User: My target is a CRM domain-containing protein from the TACK group: MDKKLRKLKEMVQQRSADVIIGKKGVYEGIINEIKRRLEQKGIIKVKLLKSCIAVEGKDRKELAKYIAQLVNAQLLDIRGRTFVLYKPKEKIRSKHRSKENKFFM
My starting nanobody is: EVQLVESGGGLVQAGESLRLSCAASGSNRNYLNWGWYRQPPGKQREGVAAIIAGDEYIYAESVKGRFAISKANAKNTVYLQMNSLRPEDTAVYYCKVEYFNQDYWGQGTQVTVSS

Predicted structure:
């Protein structure tokens, strides 16, 4: 991770979460919201309420990794029930093609 | 665990349509990664259509313009509308869900298209 990105990650970790995931779990609407905010900001913080963990039956690390995969974003950090997602705009197209190859394989 | 039940298969004439359904039962989980696959007689199973992360739609080249995958989130159900069917579409069709890097498969439904 380059020095500029590490500094930006630490700044994002100091502020309130951009998205909070609660008792509805990892549903389509919240994933679309995360995608939208990543498109606008490039880097966001997500918070998992205990109710999200309970309803999904997955721990915070499993949830963070899965959500990062769903939104084609890099998982930079996990702290407690929060995590930081990063998505530079140029990488979106190449990740979509990788998913197509995986589907047909 | 999730159980997938496919339905809607059958015997039809070339040029006709069928709609397959796949219902996920056994939980109220939100499934975002759905796929339809098929296994033609004597061939390996192949991908047909998918919904990825709830909003990305992917089709095999051989079915583009003829098949449409859709979903009913409130029913945890996906559909495969198959139009302009051809004899080469004859296969067992399988529904798949991916959830936290695990694949769950239905038992399949037979689609037979006669000339």
């Amino acid at each position: 991770m380059d020095k500029k990105l590490r500094k930006l990650k630490e700044m994002v970790q100091q502020r309130s979460a951009d998205v909070i995931i609660g008792k509805k779990g990892v549903y389509e609407g919240i994933i679309n919201e995360i995608k939208r905010r990543l498109e606008q900001k490039g880097i966001i913080k997500v918070k998992l309420l205990k109710s999200c963990i309970a309803v999904e039956g997955k721990d915070r690390k499993e949830l963070a990794k899965y959500i990062a995969q769903l939104v084609n974003a890099q998982l930079l950090d996990i702290r407690g029930r929060t995590f930081v997602l990063y998505k530079p705009k140029e990488k979106i197209r190449s990740k979509h093609r990788s998913k197509e190859n995986k589907f047909f394989m | 665990e999730v159980q997938l039940v496919e339905s809607g298969g059958g015997l039809v004439q070339a040029g006709e349509s069928l709609r397959l359904s796949c219902a996920a039962s056994g939980s109220n989980r939100n499934y975002l990664n759905w796929g339809w696959y098929r296994q033609p007689p004597g061939k390996q199973r192949e991908g047909v259509a998918a919904i990825i992360a709830g909003d990305e739609y992917i089709y095999a080249e051989s079915v583009k313009g003829r098949f449409a995958i859709s979903k009913a989130n409130a029913k945890n159900t996906v559909y495969l509308q198959m139009n302009s069917l051809r004899p080469e579409d004859t296969a067992v069709y399988y529904c798949k869900v991916e959830y936290f890097n695990q694949d769950y498969w239905g038992q399949g439904t037979q689609v037979t298209v006669s000339s």
Where do they meet?

Advisor: On a mostly helical surface. With each chain numbered sequentially, the binder's CDR1 lies by target Y27, E28 and L70, CDR2 by K35 and the helix from H96 to F104, and CDR3 by K58, L63 and Y66. All structures and binding changes here are predicted, not measured.

User: What's the binding outcome of D55Q with F100R?

Advisor: A large predicted reduction, with no reliable pose. The pair removes a salt bridge to target K35 and an aromatic ring nestled among target K58, E62, L63 and Y66. Either loss could contribute.

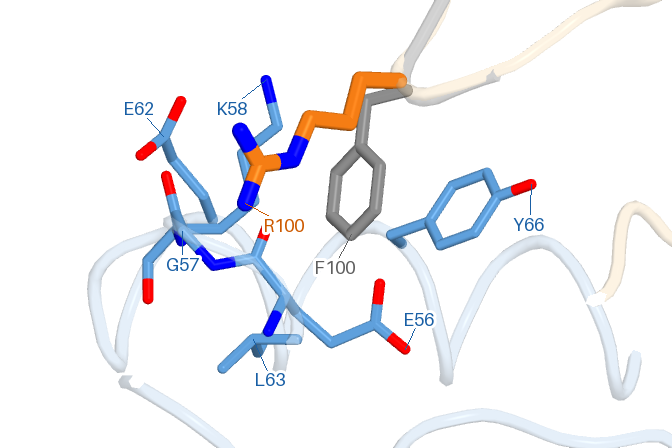
F100R laid onto the earlier pose by target K58, L63 and Y66, with the old side chain gray, the new orange and target residues blue. In every panel, a dashed line is a polar contact in that particular model; the discussion ignores those that don't recur across predictions.

User: Should D55A be considered a gain-of-binding variant?

Advisor: No, predicted binding is neutral. Alanine gives up the salt bridge to target K35 and only grazes target N32. That bridge seems dispensable, which casts suspicion on F100R in the previous pair.

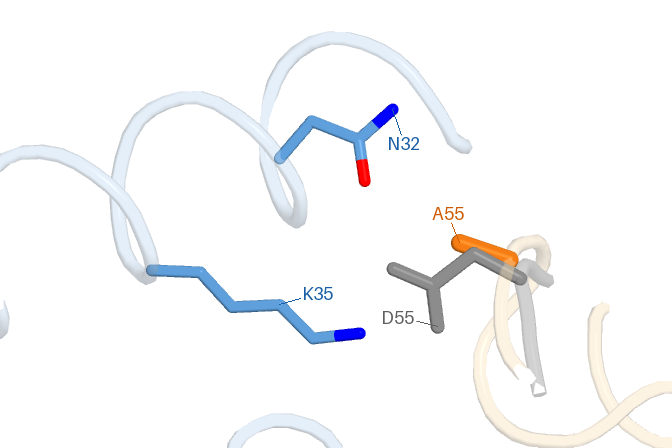
D55A with target N32 and K35.

User: Quick sanity check on R29F with N30V: gain, loss, or wash?

Advisor: A large predicted loss, without a dependable pose. In CDR1, R29 and N30 hydrogen-bond to the backbone of target E56 and K24, respectively. Neither new side chain can do that, but their effects can't be separated here.

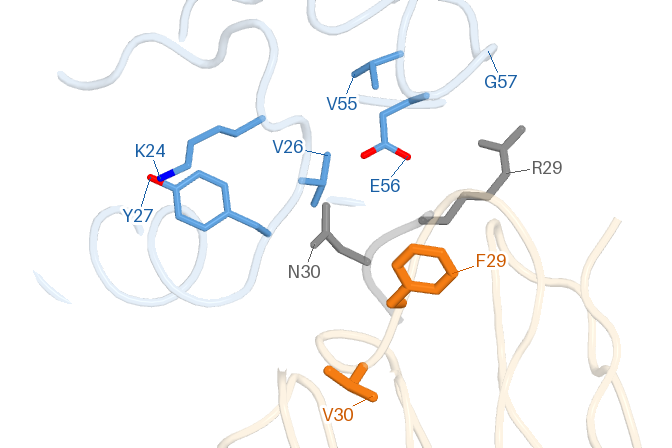
R29F and N30V laid onto the earlier pose, near target K24, Y27 and E56.

User: Explain briefly how L32Y with A50H changes binding.

Advisor: It erodes predicted binding. Tyrosine keeps leucine's contacts with target E28 and L70 and adds hydrogen bonds to the target backbone, while histidine reaches target F104 as well as F103. However, binder Y37 loses target F103, and binder N73 loses target E28. The added bulk may displace useful neighbors.

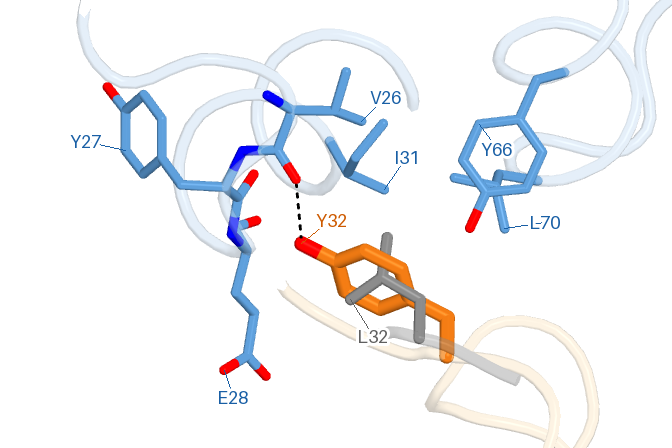
L32Y with target V26, Y27, E28 and L70.

User: Should I expect L32P to leave binding intact, or change it?

Advisor: Expect a change, much for the worse, and no credible pose. Leucine rests against target E28 and L70. Proline has less reach and constrains the backbone, so it may distort CDR1.

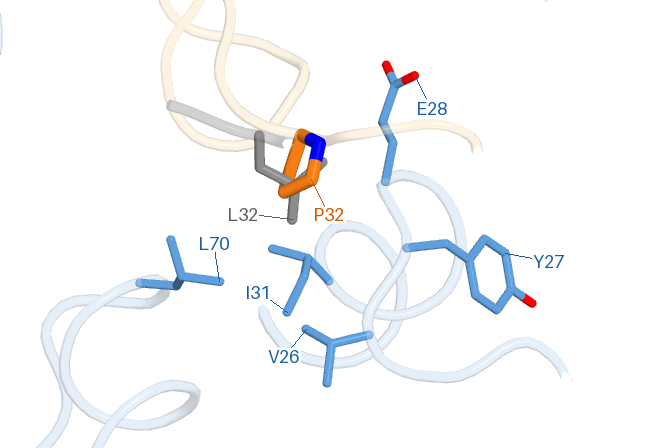
L32P with target Y27, E28 and L70.

User: What's the binding outcome of I58V?

Advisor: No meaningful predicted shift. The shorter CDR2 side chain loses target F103 but still touches E100 and F104, which apparently suffices.

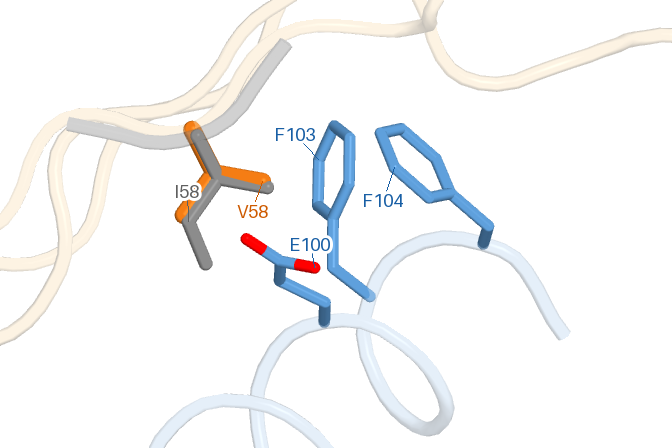
I58V with target E100, F103 and F104.

User: Does G54N count as a gain-of-binding variant?

Advisor: No, it is predicted to lose binding. Glycine only brushes target E28. Asparagine hydrogen-bonds to it, but binder framework residue N73 loses its own bond to E28, so one bond merely replaces another.

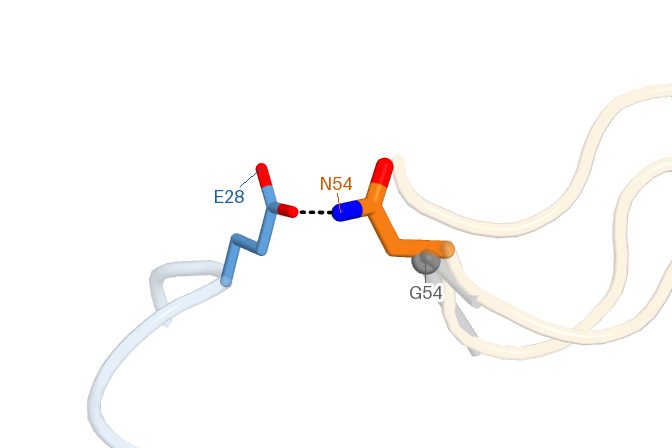
G54N with target E28.

User: Y99G with F100Q: gain, loss, or wash?

Advisor: A heavy predicted loss, with no trustworthy pose. CDR3 gives up both Y99, which hydrogen-bonds to target E56, and the ring against target L63 and Y66. Neither mutation can be blamed alone.

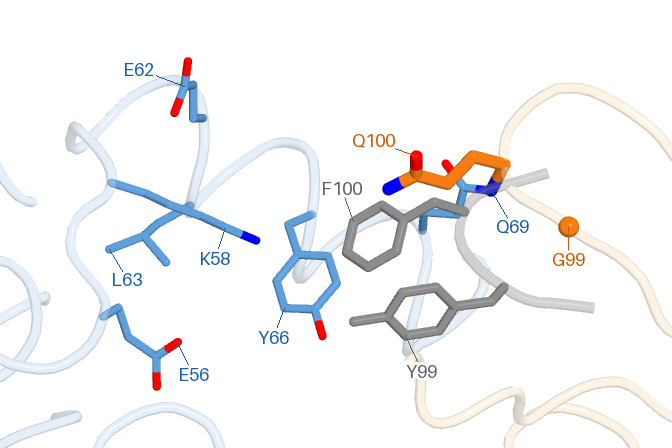
F100Q and Y99G with target E56, L63 and Y66.

User: How does F100Y change binding?

Advisor: It boosts predicted binding and becomes the best design so far. The ring keeps target K58, L63 and Y66, though not E62, and its hydroxyl adds a hydrogen bond to target E56. Binder R29 lets go of that residue's backbone. Tyrosine plausibly suits a greasy patch with a polar rim.

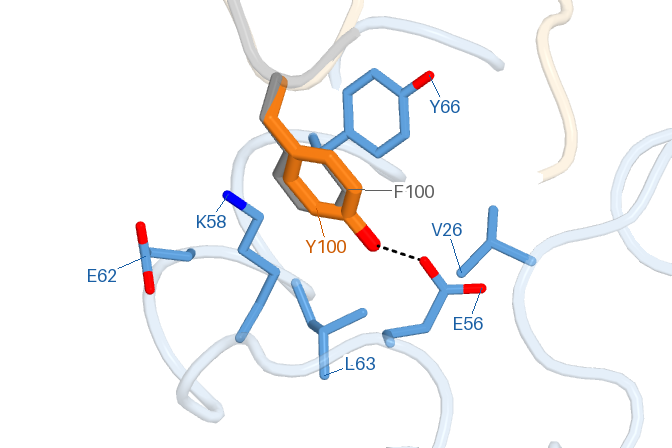
F100Y with target E56, K58, L63 and Y66.

User: Building on Y100, should I expect G54K to leave binding intact?

Advisor: No, expect a change, much for the worse. Lysine lies against target E28 without forming a salt bridge, and contacts with target F103 and F104 actually grow, so contacts don't explain the drop. Since asparagine also fares poorly, this CDR2 position may need glycine's small size or flexibility.

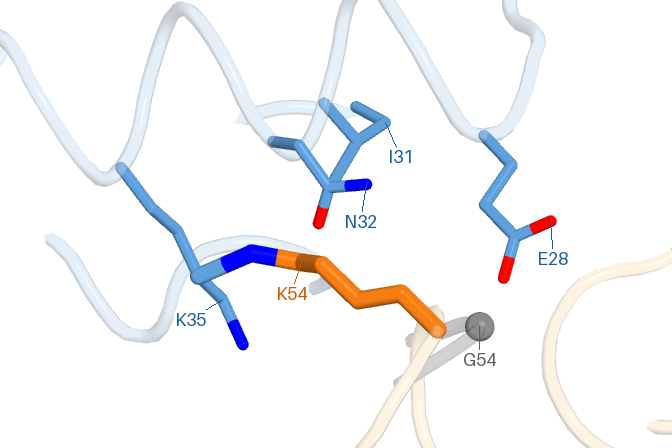
G54K with target E28, N32 and K35.

User: What's the outcome of L32D with Y100F?

Advisor: A large predicted reduction, and the pose is uncertain. Position 100 loses its bond to target E56, while aspartate replaces a leucine touching target Y27, E28 and L70. A negative charge beside E28 is the likelier problem, since the starting design tolerates F100.

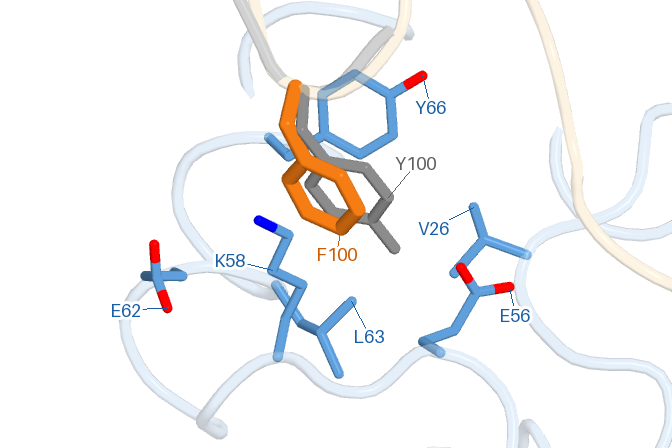
Y100F with target E56, L63 and Y66.

User: Should I58Y be considered a gain-of-binding variant?

Advisor: No, predicted binding is neutral. Tyrosine touches target E100 and F104, just as isoleucine does. Given the valine result, size seems to matter little here.

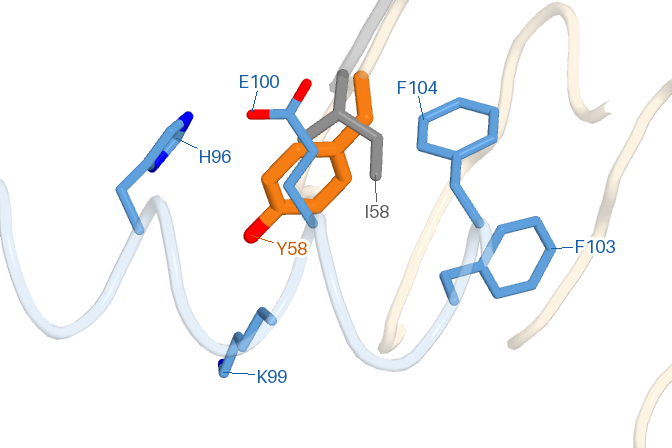
I58Y with target E100, F103 and F104.

User: Quick check on G35R with A53S: gain, loss, or wash?

Advisor: A predicted wash. In CDR1, arginine leans on target F103, which glycine hardly reaches. In CDR2, serine keeps alanine's contacts with target K35 and L70 and adds a hydrogen bond to L70's backbone. These extras bring no net benefit.

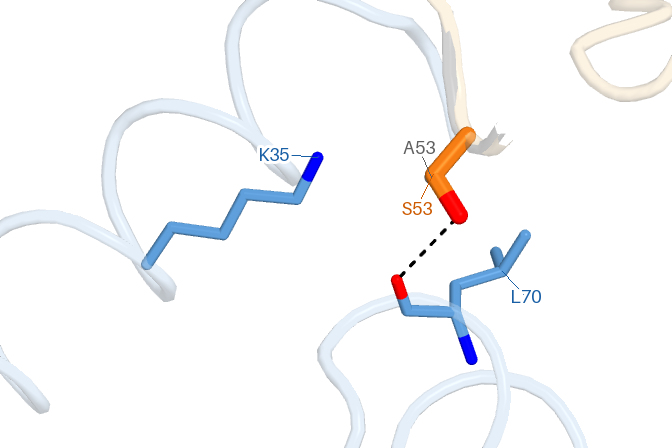
A53S with target K35 and L70.

User: Explain briefly how E56N with Y100K changes binding.

Advisor: It sharply erodes predicted binding, leaving no reliable pose. Binder E56 hydrogen-bonds to target H96, and that may be lost. Lysine also trades the aromatic ring for a positive charge near target K58, probably a poor match, though this pair doesn't isolate it.

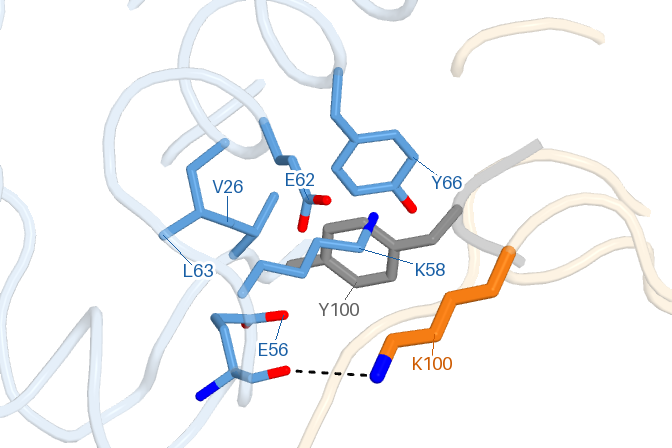
Y100K with target E56, K58, L63 and Y66.

User: Should I expect N30W with Y100Q to leave binding intact, or change it?

Advisor: Expect a change, far for the worse, with no convincing pose. Tryptophan may crowd the spot where asparagine meets target K24, V26 and Y27, and glutamine removes the ring against target Y66. Either could be responsible.

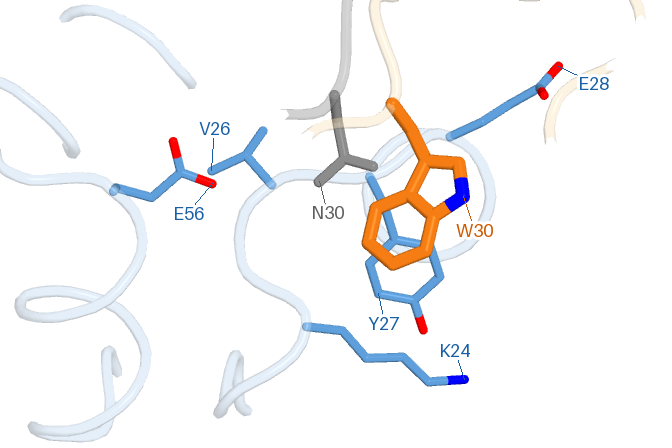
N30W with target K24, V26 and Y27.

User: What's the binding outcome of Y100L?

Advisor: A large predicted reduction. Leucine touches target K58, E62 and Y66 but loses L63 and the hydrogen bond to target E56. Binder N30 and K71 lose contacts too. As a lone mutation, it suggests that being hydrophobic isn't enough here and the aromatic shape matters.

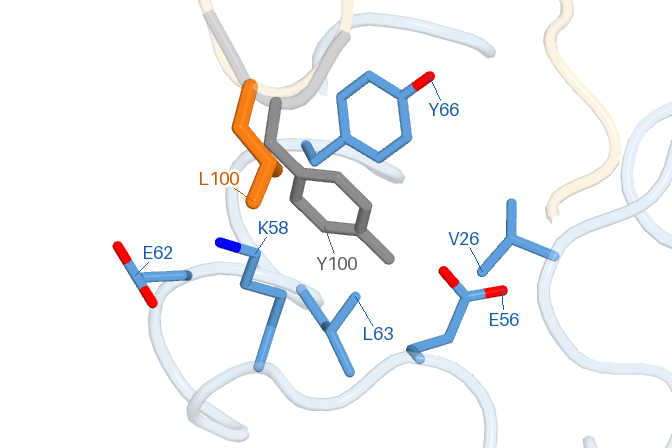
Y100L with target K58, E62, L63 and Y66.

User: Is A53P with Y100F a gain-of-binding variant?

Advisor: No, predicted binding is neutral. Proline leaves target K35 and L70 for N72. Phenylalanine drops the bond to target E56 but keeps the ring contacts. The pose shifts, bringing binder N30 to target Y66 and L70, which may offset the lost hydroxyl.

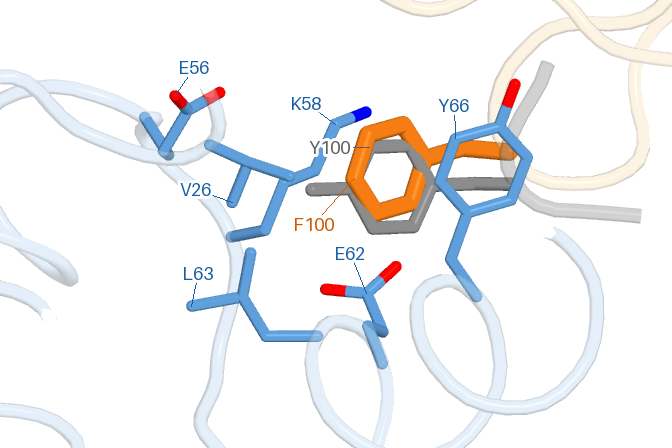
Y100F with target K58, E62, L63 and Y66.

User: Sanity check on N30V with I58V: gain, loss, or wash?

Advisor: A predicted gain, making this the best design so far. The pose shifts: V30 gives up asparagine's bond to target K24 and settles among target Y27, E28, I31 and L70, a largely nonpolar patch that should suit valine. The backbones of binder V30 and L32 both hydrogen-bond to target Y66, while V58 trades target F104 for F103.

I58V alone is neutral in the starting design, so N30V is the likelier driver, though it isn't isolated. Its earlier poor showing may reflect R29F or the different background.

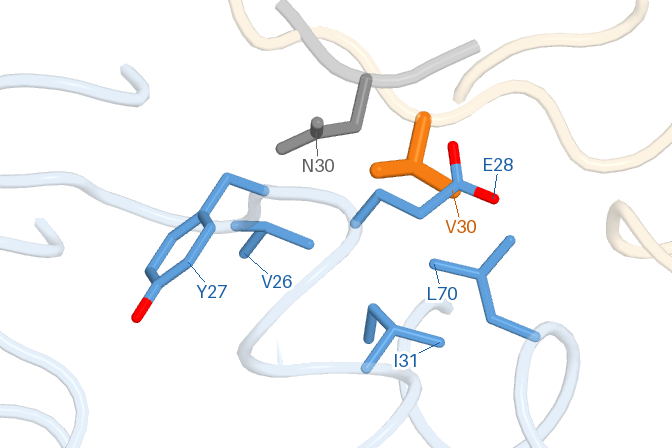
N30V with the old binder laid onto the new pose, near target Y27, E28, I31 and L70.

User: Which design is best overall?

Advisor: The one carrying N30V, I58V and F100Y: EVQLVESGGGLVQAGESLRLSCAASGSNRVYLNWGWYRQPPGKQREGVAAIIAGDEYVYAESVKGRFAISKANAKNTVYLQMNSLRPEDTAVYYCKVEYYNQDYWGQGTQVTVSS
Its predicted binding is far better than the starting design's, and its modelled interface is confident.

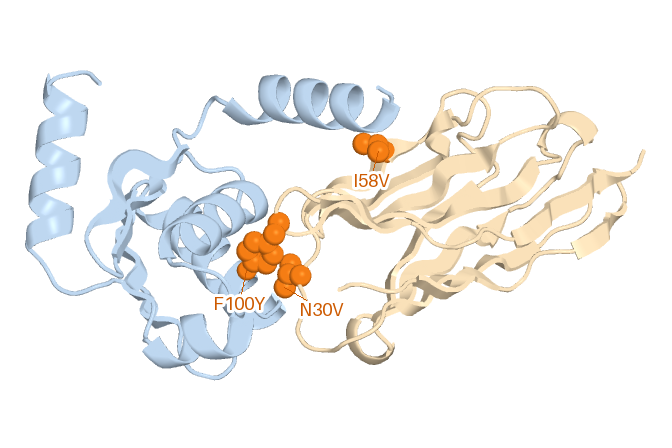
The final complex, target pale blue and binder pale orange, with side chains that differ from the start as orange spheres.

User: So what does this target want from a binder?

Advisor: The predictions favor an aromatic ring at binder position 100, against target K58, L63 and Y66. Tyrosine does best, although its bond to target E56 is absent from the final pose. They also favor compact hydrophobic residues in CDR1, with V30 by target Y27, I31 and L70, and L32 by Y66, Q69 and L70, along with glycine at binder position 54.

Binder Y37, A50 and V58 cover target F103, and position 58 accepts valine, isoleucine or tyrosine. Binder K71 and N73 pair with target E28, and binder E98 with target K102, though these are never mutated. The salt bridge from binder D55 looks optional.

The predictions disfavor nonaromatic residues at binder position 100, asparagine or lysine at 54, and proline, or probably aspartate, at 32. Extra contacts alone are no guarantee of better predicted binding.